# Designing a minibinder against a Paenibacillus hydrolase

The target is an alpha/beta hydrolase family protein from an unclassified Paenibacillus.

Target sequence: MSEETLTIEHFKLPLENGLYLEGEVRVPAGTAPKPVILISHGFRGHKDWAFWPEVSGRLAGSGFYTVSFNFSRIAARNLDGISPEEAAGAATLSRELMDLEQVLHSLLEGRLPLAGLADTERIAVLGHSRAGGSNILFAAEHPEVKALVVWNGGSPP

Starting binder sequence: MLILLDKDEDTEIFFSPKTKRLIGVIEFDNMIIVLNSSDREELLNRIKKAKESGGNPEELFKEI

The predicted pose of the binder on its target:
């Protein structure tokens, strides 16, 4: 039995003021469009922190078009004159939700890599979040997101 | 604004007038699961399946 082979493509979405969203799309072999998972890392994390690379790879290998990305606050740490402490202090829950919304819109507009392999009728969000109420409102305001799972402590199973 | 339609110990069902969607919220161990649907029977079935899977994202997300 052949091991699943993942295609991995990097993307960078420019925002205002030198900020940007940066991430990867992972998708298994095949030409059929696949259900989409947007992976939203938690406070103080990033797309490559801790369990996220393993989770991303496992989900993609199971048949999903996965999108992992750094919130824009990660890019802020690379701007001229901004210390890591200043960048972390500028991070807000509102900004993280706006970033997630921008990734969702970019997906829906076909602006992420391998767009033909994304079934935008089947979109889910998987995240690690500090605020459960905000995630409920996000899901309510974006009917394109059919399911949202947010770990609010510990490692994902 | 969400309108609460039903609630028990670990599950809440809301209606969103803005989007006309039903929103199911399941609190499970160390996670929160949020599902949206335009149909109550579909939502109830998805809630049941989410609880049976133990909130496993791989299983749950294949059902969307």
């Amino acid at each position: 039995m052949s091991e699943e082979t993942l295609t991995i493509e990097h993307f960078k979405l420019p925002l205002e003021n030198g900020l940007y969203l940066e991430g990867e799309v992972r998708v298994p072999a095949g030409t059929a469009p696949k259900p989409v998972i947007l992976i939203s890392h938690g406070f103080r994390g990033h797309k490559d922190w801790a369990f996220w690379p393993e989770v991303s790879g496992r989900l993609a290998g199971s048949g999903f078009y996965t999108v992992s990305f750094n919130f824009s606050r990660i890019a802020a740490r690379n701007l001229d004159g901004i210390s890591p402490e200043e960048a972390a202090g500028a991070a807000t829950l509102s900004r993280e939700l706006m970033d997630l919304e921008q990734v969702l819109h970019s997906l829906l507009e076909g602006r992420l890599p391998l767009a033909g392999l994304a079934d935008t009728e089947r979109i889910a969000v998987l995240g690690h979040s500090r605020a459960g109420g905000s995630n409920i409102l996000f899901a309510a305001e974006h009917p394109e997101v059919k399911a949202l799972v947010v770990w609010n402590g510990g490692s994902p199973p | 604004m969400l309108i609460l339609l039903d609630k028990d110990e670990d599950t809440e069902i809301f209606f969103s007038p803005k989007t006309k969607r039903l929103i199911g919220v399941i609190e499970f161990d160390n996670m929160i699961i949020v599902l949206n649907s335009s149909d109550r029977e579909e939502l109830l079935n998805r809630i049941k399946k989410a609880k049976e899977s133990g909130g496993n994202p791989e299983e749950l997300f294949k059902e969307i």

All structures and binding effects described here are computed predictions, and none is measured.

## The paired strands and neighboring loops

The first variant swaps the binder's serine 16 to asparagine, valine 34 to isoleucine and asparagine 36 to glutamine. Ser16 grazes target Ala140, Val34 lies against target Ile136, Ala139 and Leu148, and Asn36 hydrogen-bonds to the target backbone at Val145 and Lys146.

With these swaps, predicted binding appears enhanced, and this variant becomes the reference on which further swaps are made. Gln36 adds hydrogen bonds to the target backbone at Ala139 and His142, Asn16 adds one at Ala140, and Ile34 reaches target Asn135. Glutamine's longer reach plausibly suits this loop, although no swap is tested alone.

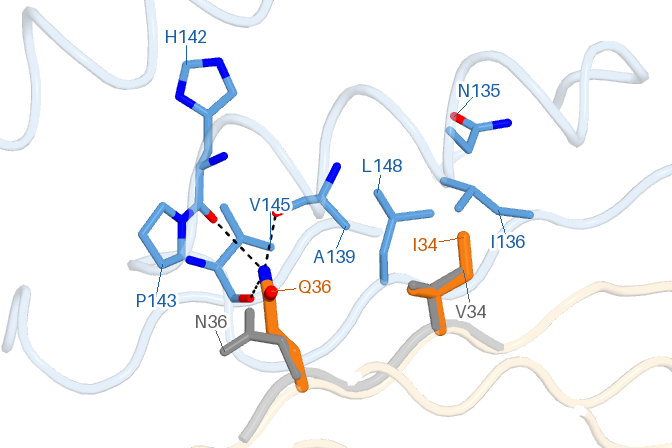
Valine 34 to isoleucine and asparagine 36 to glutamine (old side chains gray, new orange), with target residues including Ile136, Ala139 and His142 in blue. Throughout, dashed lines are the polar contacts of just the one model drawn; the description keeps to bonds found in a majority of the models.

Next come lysine 18 to leucine, threonine 19 to aspartate and glycine 55 to lysine. Lys18 brushes target Glu141, Thr19 rests on target Pro143, and Gly55 has no lasting partner. The predicted effect is unfavorable for binding. Lys55 reaches target Pro157, but Leu18 finds nothing, Asp19 leaves Pro143, and binder Asn16 loses its hydrogen bond. A more negative loop may be poorly suited to the neighborhood of Glu141.

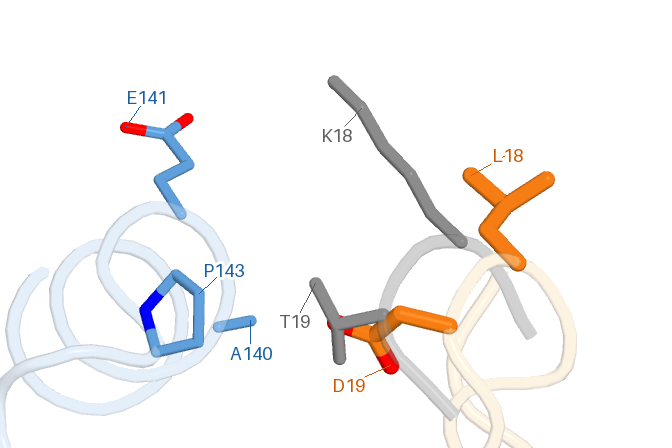
Threonine 19 to aspartate and lysine 18 to leucine, beside target Ala140, Glu141 and Pro143.

Consider methionine 31 to glutamine, isoleucine 33 to phenylalanine and glutamate 58 to arginine. On the target, Met31 touches Trp151 and Pro157, Ile33 touches Val149, and Glu58 hydrogen-bonds to Ser62. This variant is computed to bind far less favorably than the reference. Gln31 hydrogen-bonds to Trp151 and Phe33 stays on Val149, but the new arginine approaches the target's own Arg58. Charge repulsion and an oversized ring are both plausible costs.

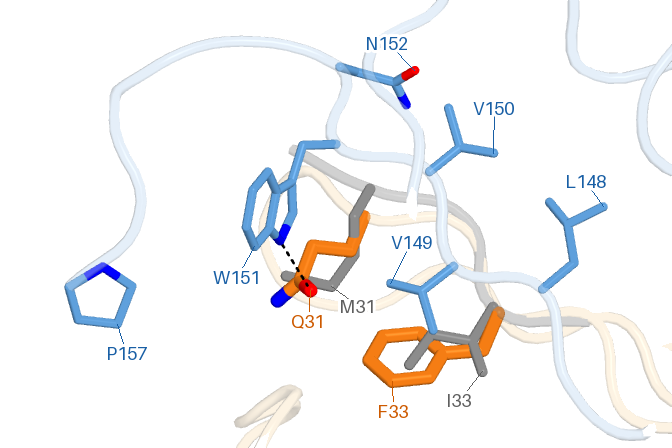
Methionine 31 to glutamine and isoleucine 33 to phenylalanine, with target Val149, Trp151 and Pro157.

Another variant swaps isoleucine 33 to methionine, glutamine 36 to tyrosine and arginine 46 to aspartate. Ile33 sits on target Val149, Gln36 holds the loop around target His142, and Arg46 bonds to the backbone of target Lys146. In simulations, the variant is predicted to bind much less favorably than the reference. The binder cannot be placed reliably, so there are no new contacts to explain the result.

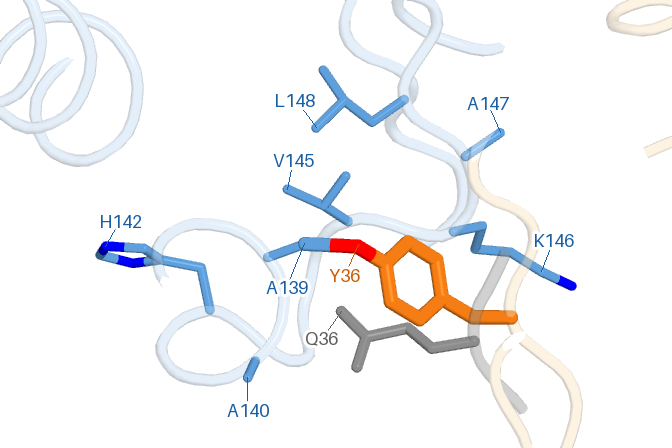
Glutamine 36 to tyrosine, with target Ala139, His142 and Lys146.

## The second helix and the tail

Now take leucine 35 to glutamine, glutamine 36 to serine, glutamate 58 to tyrosine and phenylalanine 61 to histidine. The first three touch the target's Ala147, His142 loop and Ser62, respectively, while Phe61 sits among target Ile37, Phe64, Ala124, Leu126, Ala147 and Val149. With these swaps, predicted binding appears diminished. Gln35 loosens, Ser36 keeps only its backbone bond, Tyr58 meets target Arg58 and Leu59, and His61 shifts toward Ser62. Polar histidine probably suits the hydrophobic pocket poorly.

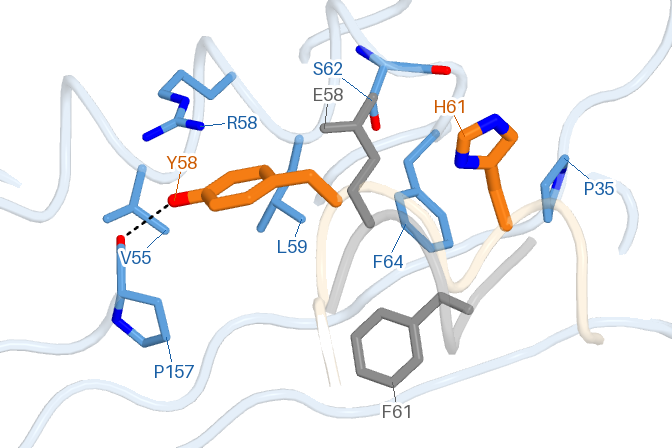
Phenylalanine 61 to histidine and glutamate 58 to tyrosine, near target Leu59, Ser62 and Phe64.

The next swaps are aspartate 29 to glutamate, arginine 46 to proline and isoleucine 64 to alanine. Asp29 grazes target Asn152, Arg46 bonds to target Lys146, and Ile64 covers target Arg122, Ile123, Ala124 and Lys146. The computed effect is strongly unfavorable for binding. Glu29 and Pro46 have no stable partners, and Ala64 only skims Arg122. The tail loses packing, and proline may also disrupt the binder's first helix.

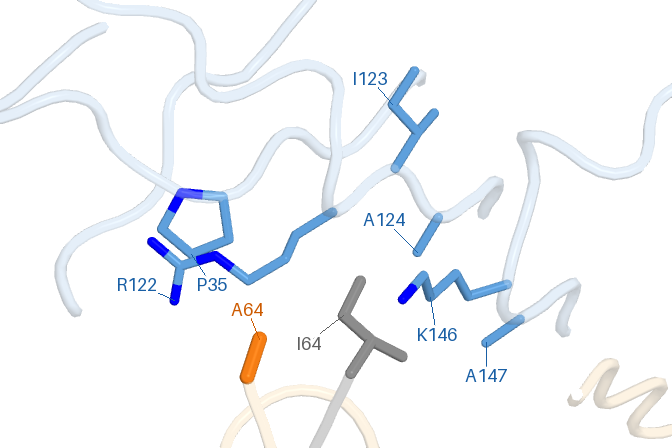
Isoleucine 64 to alanine, beside target Arg122, Ile123 and Ala124.

One variant combines asparagine 16 to isoleucine, proline 57 to leucine, glutamate 58 to arginine and phenylalanine 61 to tyrosine. Asn16 and Glu58 bond to target Ala140 and Ser62, Pro57 touches target Leu126 and Trp151, and Phe61 fills the pocket. The variant's computed binding compares unfavorably with that of the reference. Ile16 and the new arginine keep contact but lose those bonds, Leu57 trades Trp151 for target Val149, and Tyr61 bonds to the backbone of target Val125. That bond may not repay the lost bonds and reduced pocket packing.

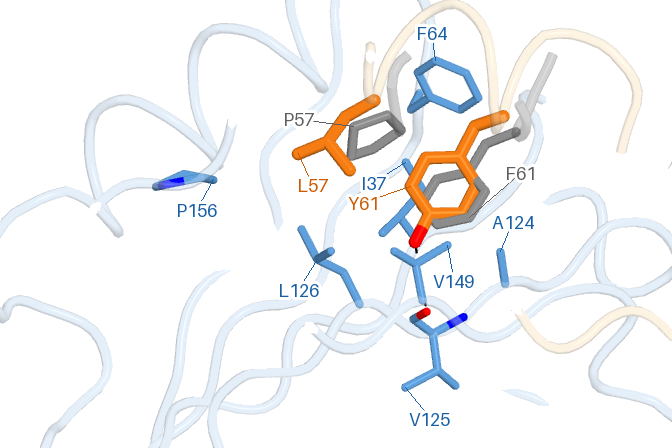
Phenylalanine 61 to tyrosine and proline 57 to leucine, with target Val125, Leu126 and Val149.

Consider isoleucine 32 to valine, glutamine 36 to leucine and isoleucine 64 to leucine. Ile32 pairs backbones with target Val150, Gln36 holds the target loop, and Ile64 covers the patch at target Arg122. In simulations, this variant is predicted to bind less favorably than the reference. Backbone pairing survives, but Leu64 leaves target Ile123 and Leu36 makes no side-chain hydrogen bonds. Losing the amide is a likely cost.

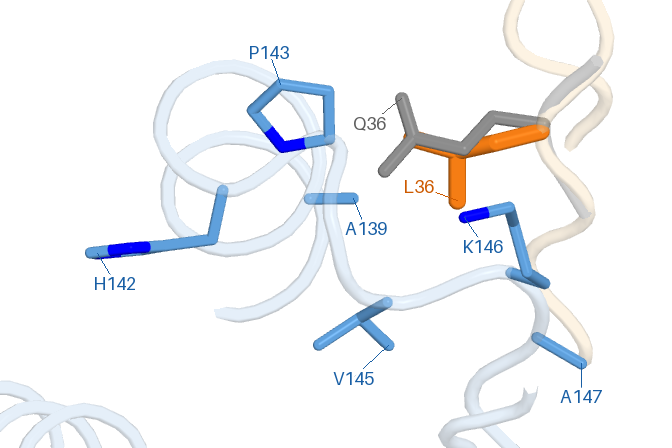
Glutamine 36 to leucine, with target Ala139, His142 and Val145.

Next are valine 25 to leucine, leucine 35 to phenylalanine, phenylalanine 61 to tyrosine and isoleucine 64 to serine. The old residues touch the target's Ile136, Ala147, hydrophobic pocket and Arg122 patch, respectively. With these swaps, predicted binding appears greatly diminished. Leu25 and Phe35 keep the same partners, but Tyr61 retains only target Phe64 and Ala124, and Ser64 hardly reaches Arg122. Weakening pocket and tail together probably explains much of the drop.

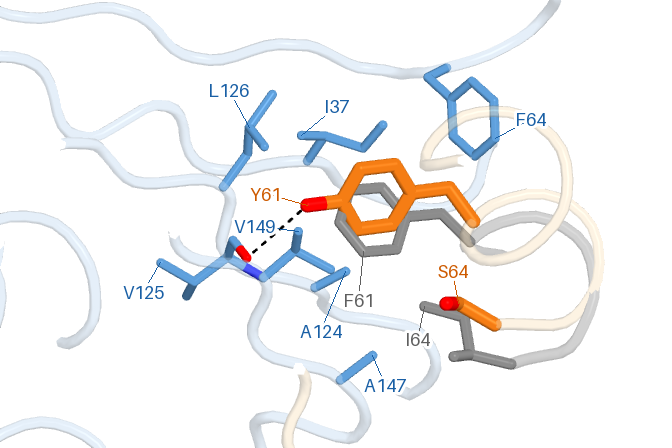
Phenylalanine 61 to tyrosine and isoleucine 64 to serine, with target Ile37, Phe64 and Ala124.

## The two faces of the pairing strand

This variant swaps isoleucine 32 to methionine, isoleucine 34 to asparagine and glutamine 36 to tyrosine. These positions pair with target Val150, Leu148 and Lys146, and Ile34 also leans on target Asn135 and Ile136. The predicted effect is strongly unfavorable for binding. Met32 reaches Ile136, but Asn34 leaves that helix. Tyr36 lacks glutamine's loop bonds, and binder Leu2, Asn16 and Thr19 lose contact, suggesting that the ring displaces its neighbors.

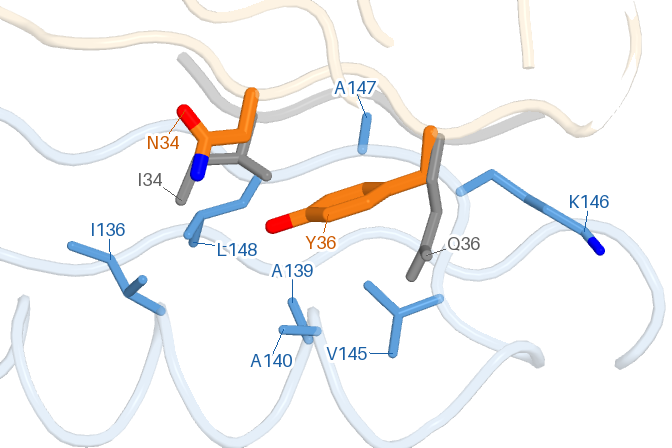
Glutamine 36 to tyrosine and isoleucine 34 to asparagine, with target Ile136, Ala139 and Leu148.

Now take lysine 18 to arginine, glutamine 36 to tyrosine and glutamate 58 to leucine, at positions touching the target's Glu141, His142 loop and Ser62. The variant is computed to bind far less favorably than the reference. Arg18 forms a salt bridge with Glu141, and Leu58 meets target Leu59. As with the previous tyrosine variant, binder Arg21 picks up bonds to the target backbone while Leu2, Asn16 and Thr19 disengage. The repeated pattern points toward Tyr36.

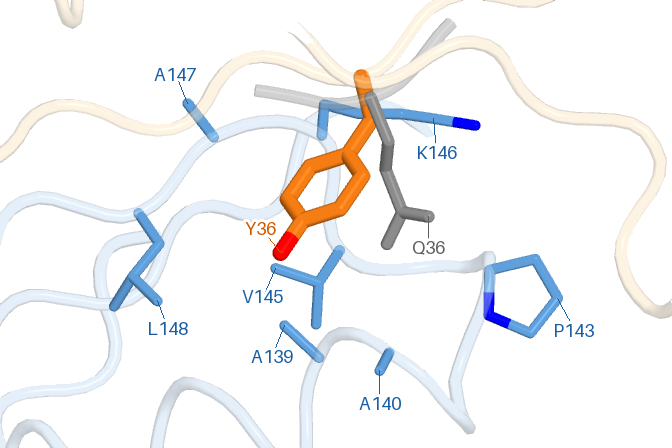
Glutamine 36 to tyrosine, beside target Ala139, Pro143 and Lys146.

Another variant combines lysine 18 to arginine, methionine 31 to serine, isoleucine 33 to valine and leucine 60 to valine. Lys18 brushes target Glu141, Met31 touches target Trp151 and Pro157, and Ile33 and Leu60 share target Val149.

In simulations, this variant is predicted to bind more favorably than the reference and replaces it, so all four swaps carry forward. Arg18 makes the Glu141 salt bridge and bonds to the backbone of target Ala140, while the smaller residues still reach Trp151 and Val149. Arginine's broad, charged tip can serve two partners and plausibly helps, though its share is not isolated.

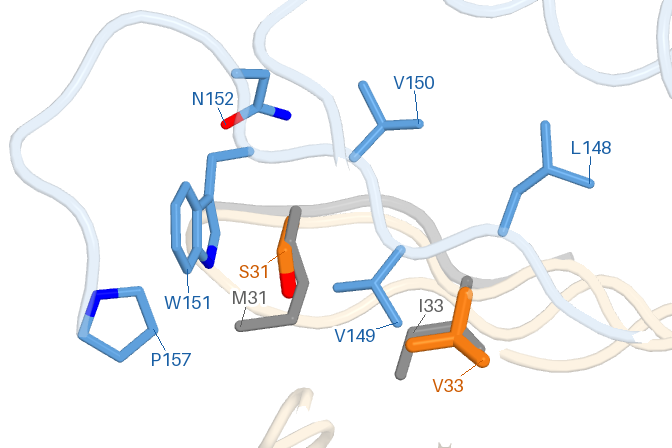
Methionine 31 to serine and isoleucine 33 to valine, with target Val149 and Trp151.

Consider asparagine 16 to isoleucine, valine 33 to alanine, glutamine 36 to methionine and isoleucine 64 to glutamine. The old residues engage the target's Ala140, Val149, His142 loop and Arg122 patch, respectively. With these swaps, predicted binding appears diminished. Ile16 and Met36 pack without side-chain hydrogen bonds, Ala33 scarcely reaches Val149, and Gln64 leaves target Pro35 and Ile123. Binder Arg18 also loses both interactions, so the cost is probably spread widely.

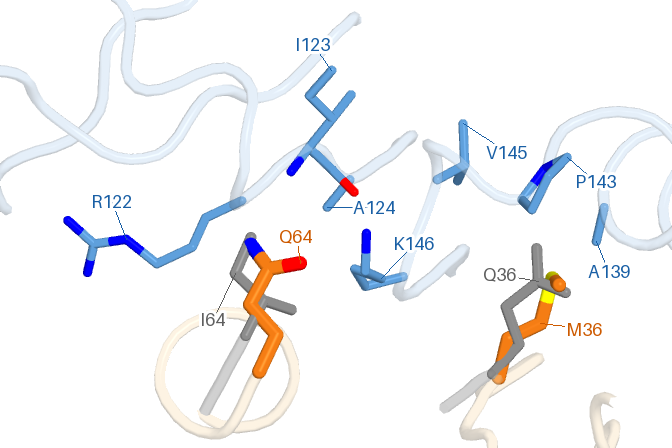
Isoleucine 64 to glutamine and glutamine 36 to methionine, with target Arg122, Ala139 and Lys146.

## The pocket and the interface rim

Next come aspartate 29 to serine, serine 31 to histidine, leucine 35 to isoleucine and glutamate 58 to aspartate. On the target, Asp29 grazes Asn152, Ser31 touches Trp151, Leu35 touches Ala147, and Glu58 meets Leu59 and Ser62. The predicted effect is about neutral, and the reference stays. Ser29 and Ile35 make little or no contact, His31 keeps Trp151, and Asp58 forms a salt bridge with target Arg58. That bridge may offset the lost contacts.

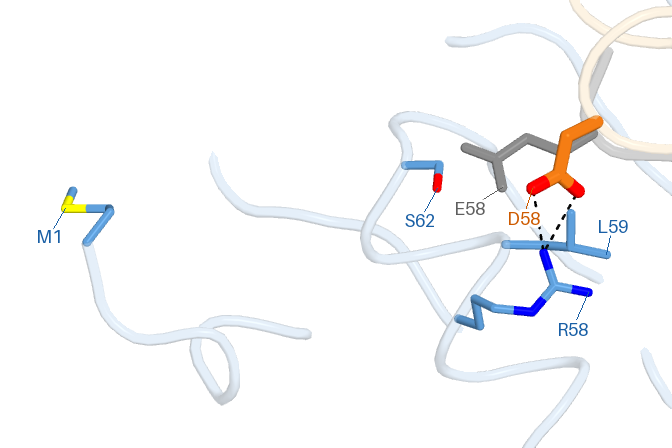
Glutamate 58 to aspartate, near target Arg58, Leu59 and Ser62.

One variant swaps glutamine 36 to methionine, phenylalanine 61 to methionine and isoleucine 64 to glutamine, changing the residues on the target's loop, pocket and Arg122 patch. Its computed binding is far less favorable than that of the reference. Met61 keeps most pocket contacts, but Met36 lacks the amide's bonds, Gln64 covers less, and binder Arg18 loses its salt bridge. Flexible methionine may also fill the pocket less snugly than a ring.

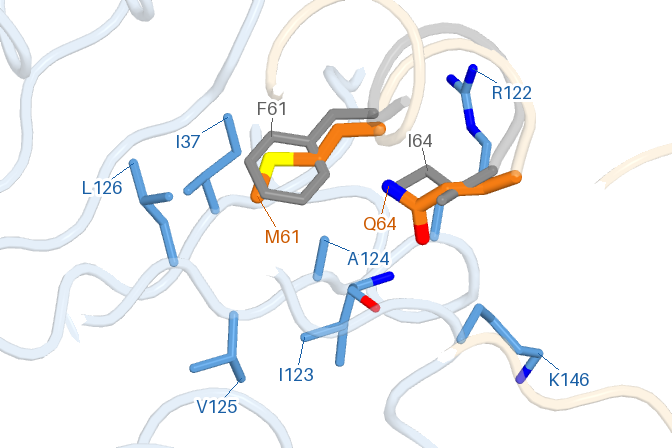
Phenylalanine 61 to methionine and isoleucine 64 to glutamine, with target Ile37, Arg122 and Leu126.

Now take asparagine 30 to aspartate, arginine 46 to lysine and proline 57 to methionine. Asn30 pairs with target Asn152, Arg46 holds target Lys146, and Pro57 touches target Leu126, Val149 and Trp151. In simulations, the variant is predicted to bind about as favorably as the reference, which is kept. Asp30 preserves the pairing, Lys46 disengages, and Met57 trades Trp151 for target Leu59. The Arg46 bond therefore seems dispensable here.

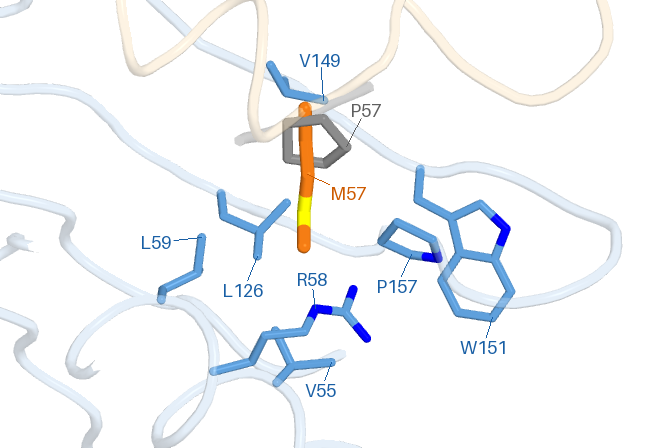
Proline 57 to methionine, with target Leu59, Leu126 and Val149.

Consider lysine 20 to glycine, isoleucine 23 to leucine, asparagine 45 to arginine and glutamate 58 to isoleucine. Lys20 and Asn45 have no lasting target partners, Ile23 touches target Ala140, and Glu58 bonds to target Ser62. Predicted binding appears essentially unaffected, and the reference stands. Gly20 and Arg45 remain unengaged, Leu23 keeps Ala140, and Ile58 simply rests against Ser62. The hydrogen bond there probably contributes little.

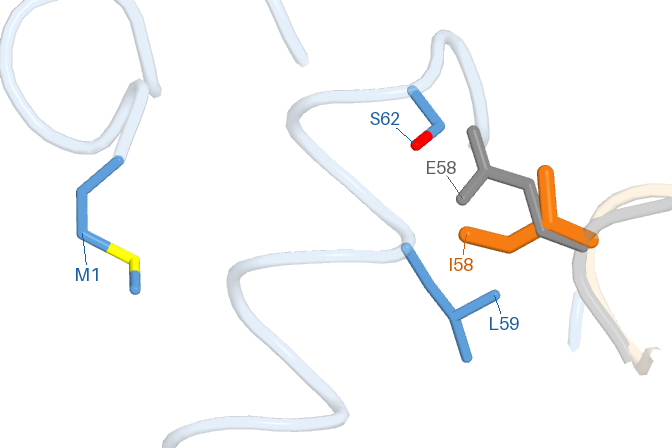
Glutamate 58 to isoleucine, beside target Leu59 and Ser62.

Another variant combines arginine 21 to methionine, isoleucine 32 to tyrosine, glutamine 36 to valine and lysine 62 to arginine. The first three engage the target's Pro143, Val150 and His142 loop, and Lys62 grazes target Phe64. The computed effect is about neutral, so these swaps are not kept. Met21 and Arg62 keep the same contacts. Val36 loses the side-chain bonds, while Tyr32 hydrogen-bonds to target Asn135 and reaches target Gly132 and Asn152, which may compensate.

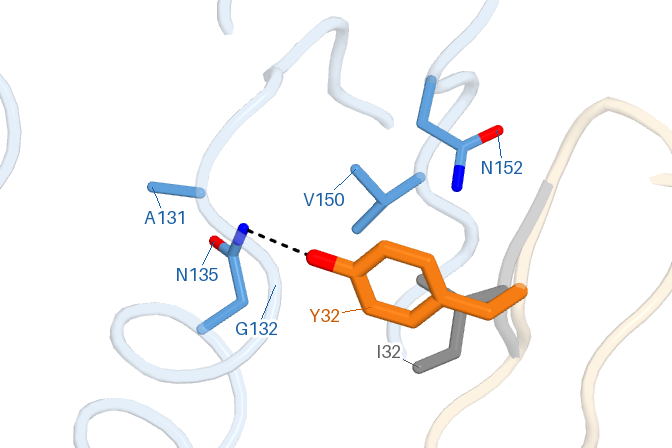
Isoleucine 32 to tyrosine, with target Gly132, Asn135 and Asn152.

## The whole interface

The best design carries Asn16, Arg18, Ser31, Val33, Ile34, Gln36 and Val60. It is predicted to bind better than the start, with a confidently modelled interface.

Final binder sequence: MLILLDKDEDTEIFFNPRTKRLIGVIEFDNSIVILQSSDREELLNRIKKAKESGGNPEEVFKEI

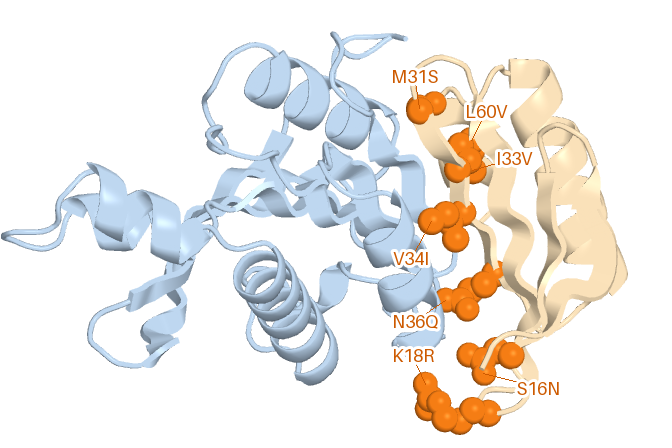
The final complex, with the target pale blue, the binder pale orange and side chains that differ from the start as orange spheres.

The predictions favor a binder whose positions 30, 32, 34 and 36 pair backbones with target Asn152, Val150, Leu148 and Lys146. Along that strand, they favor modest aliphatic side chains at 33 and 34, and glutamine at 36 to bond with the target's loop backbone. Binder Asn16 and Arg18 extend this polar network to target Ala140 and Glu141. Elsewhere the predictions favor hydrophobic packing, with phenylalanine at 61 in the pocket and isoleucine at 64 beside it. Because swaps always come in groups, each preference is an inference.

Binder positions 31 and 58 tolerate several side chains, although both variants with arginine at 58, near target Arg58, are predicted to bind worse. The predictions also disfavor variants with tyrosine at 36, proline at 46, a polar ring at 61, or a small or polar residue at 64. Replacing Gln36 accompanies weaker predicted binding in every case except the one that also introduces Tyr32.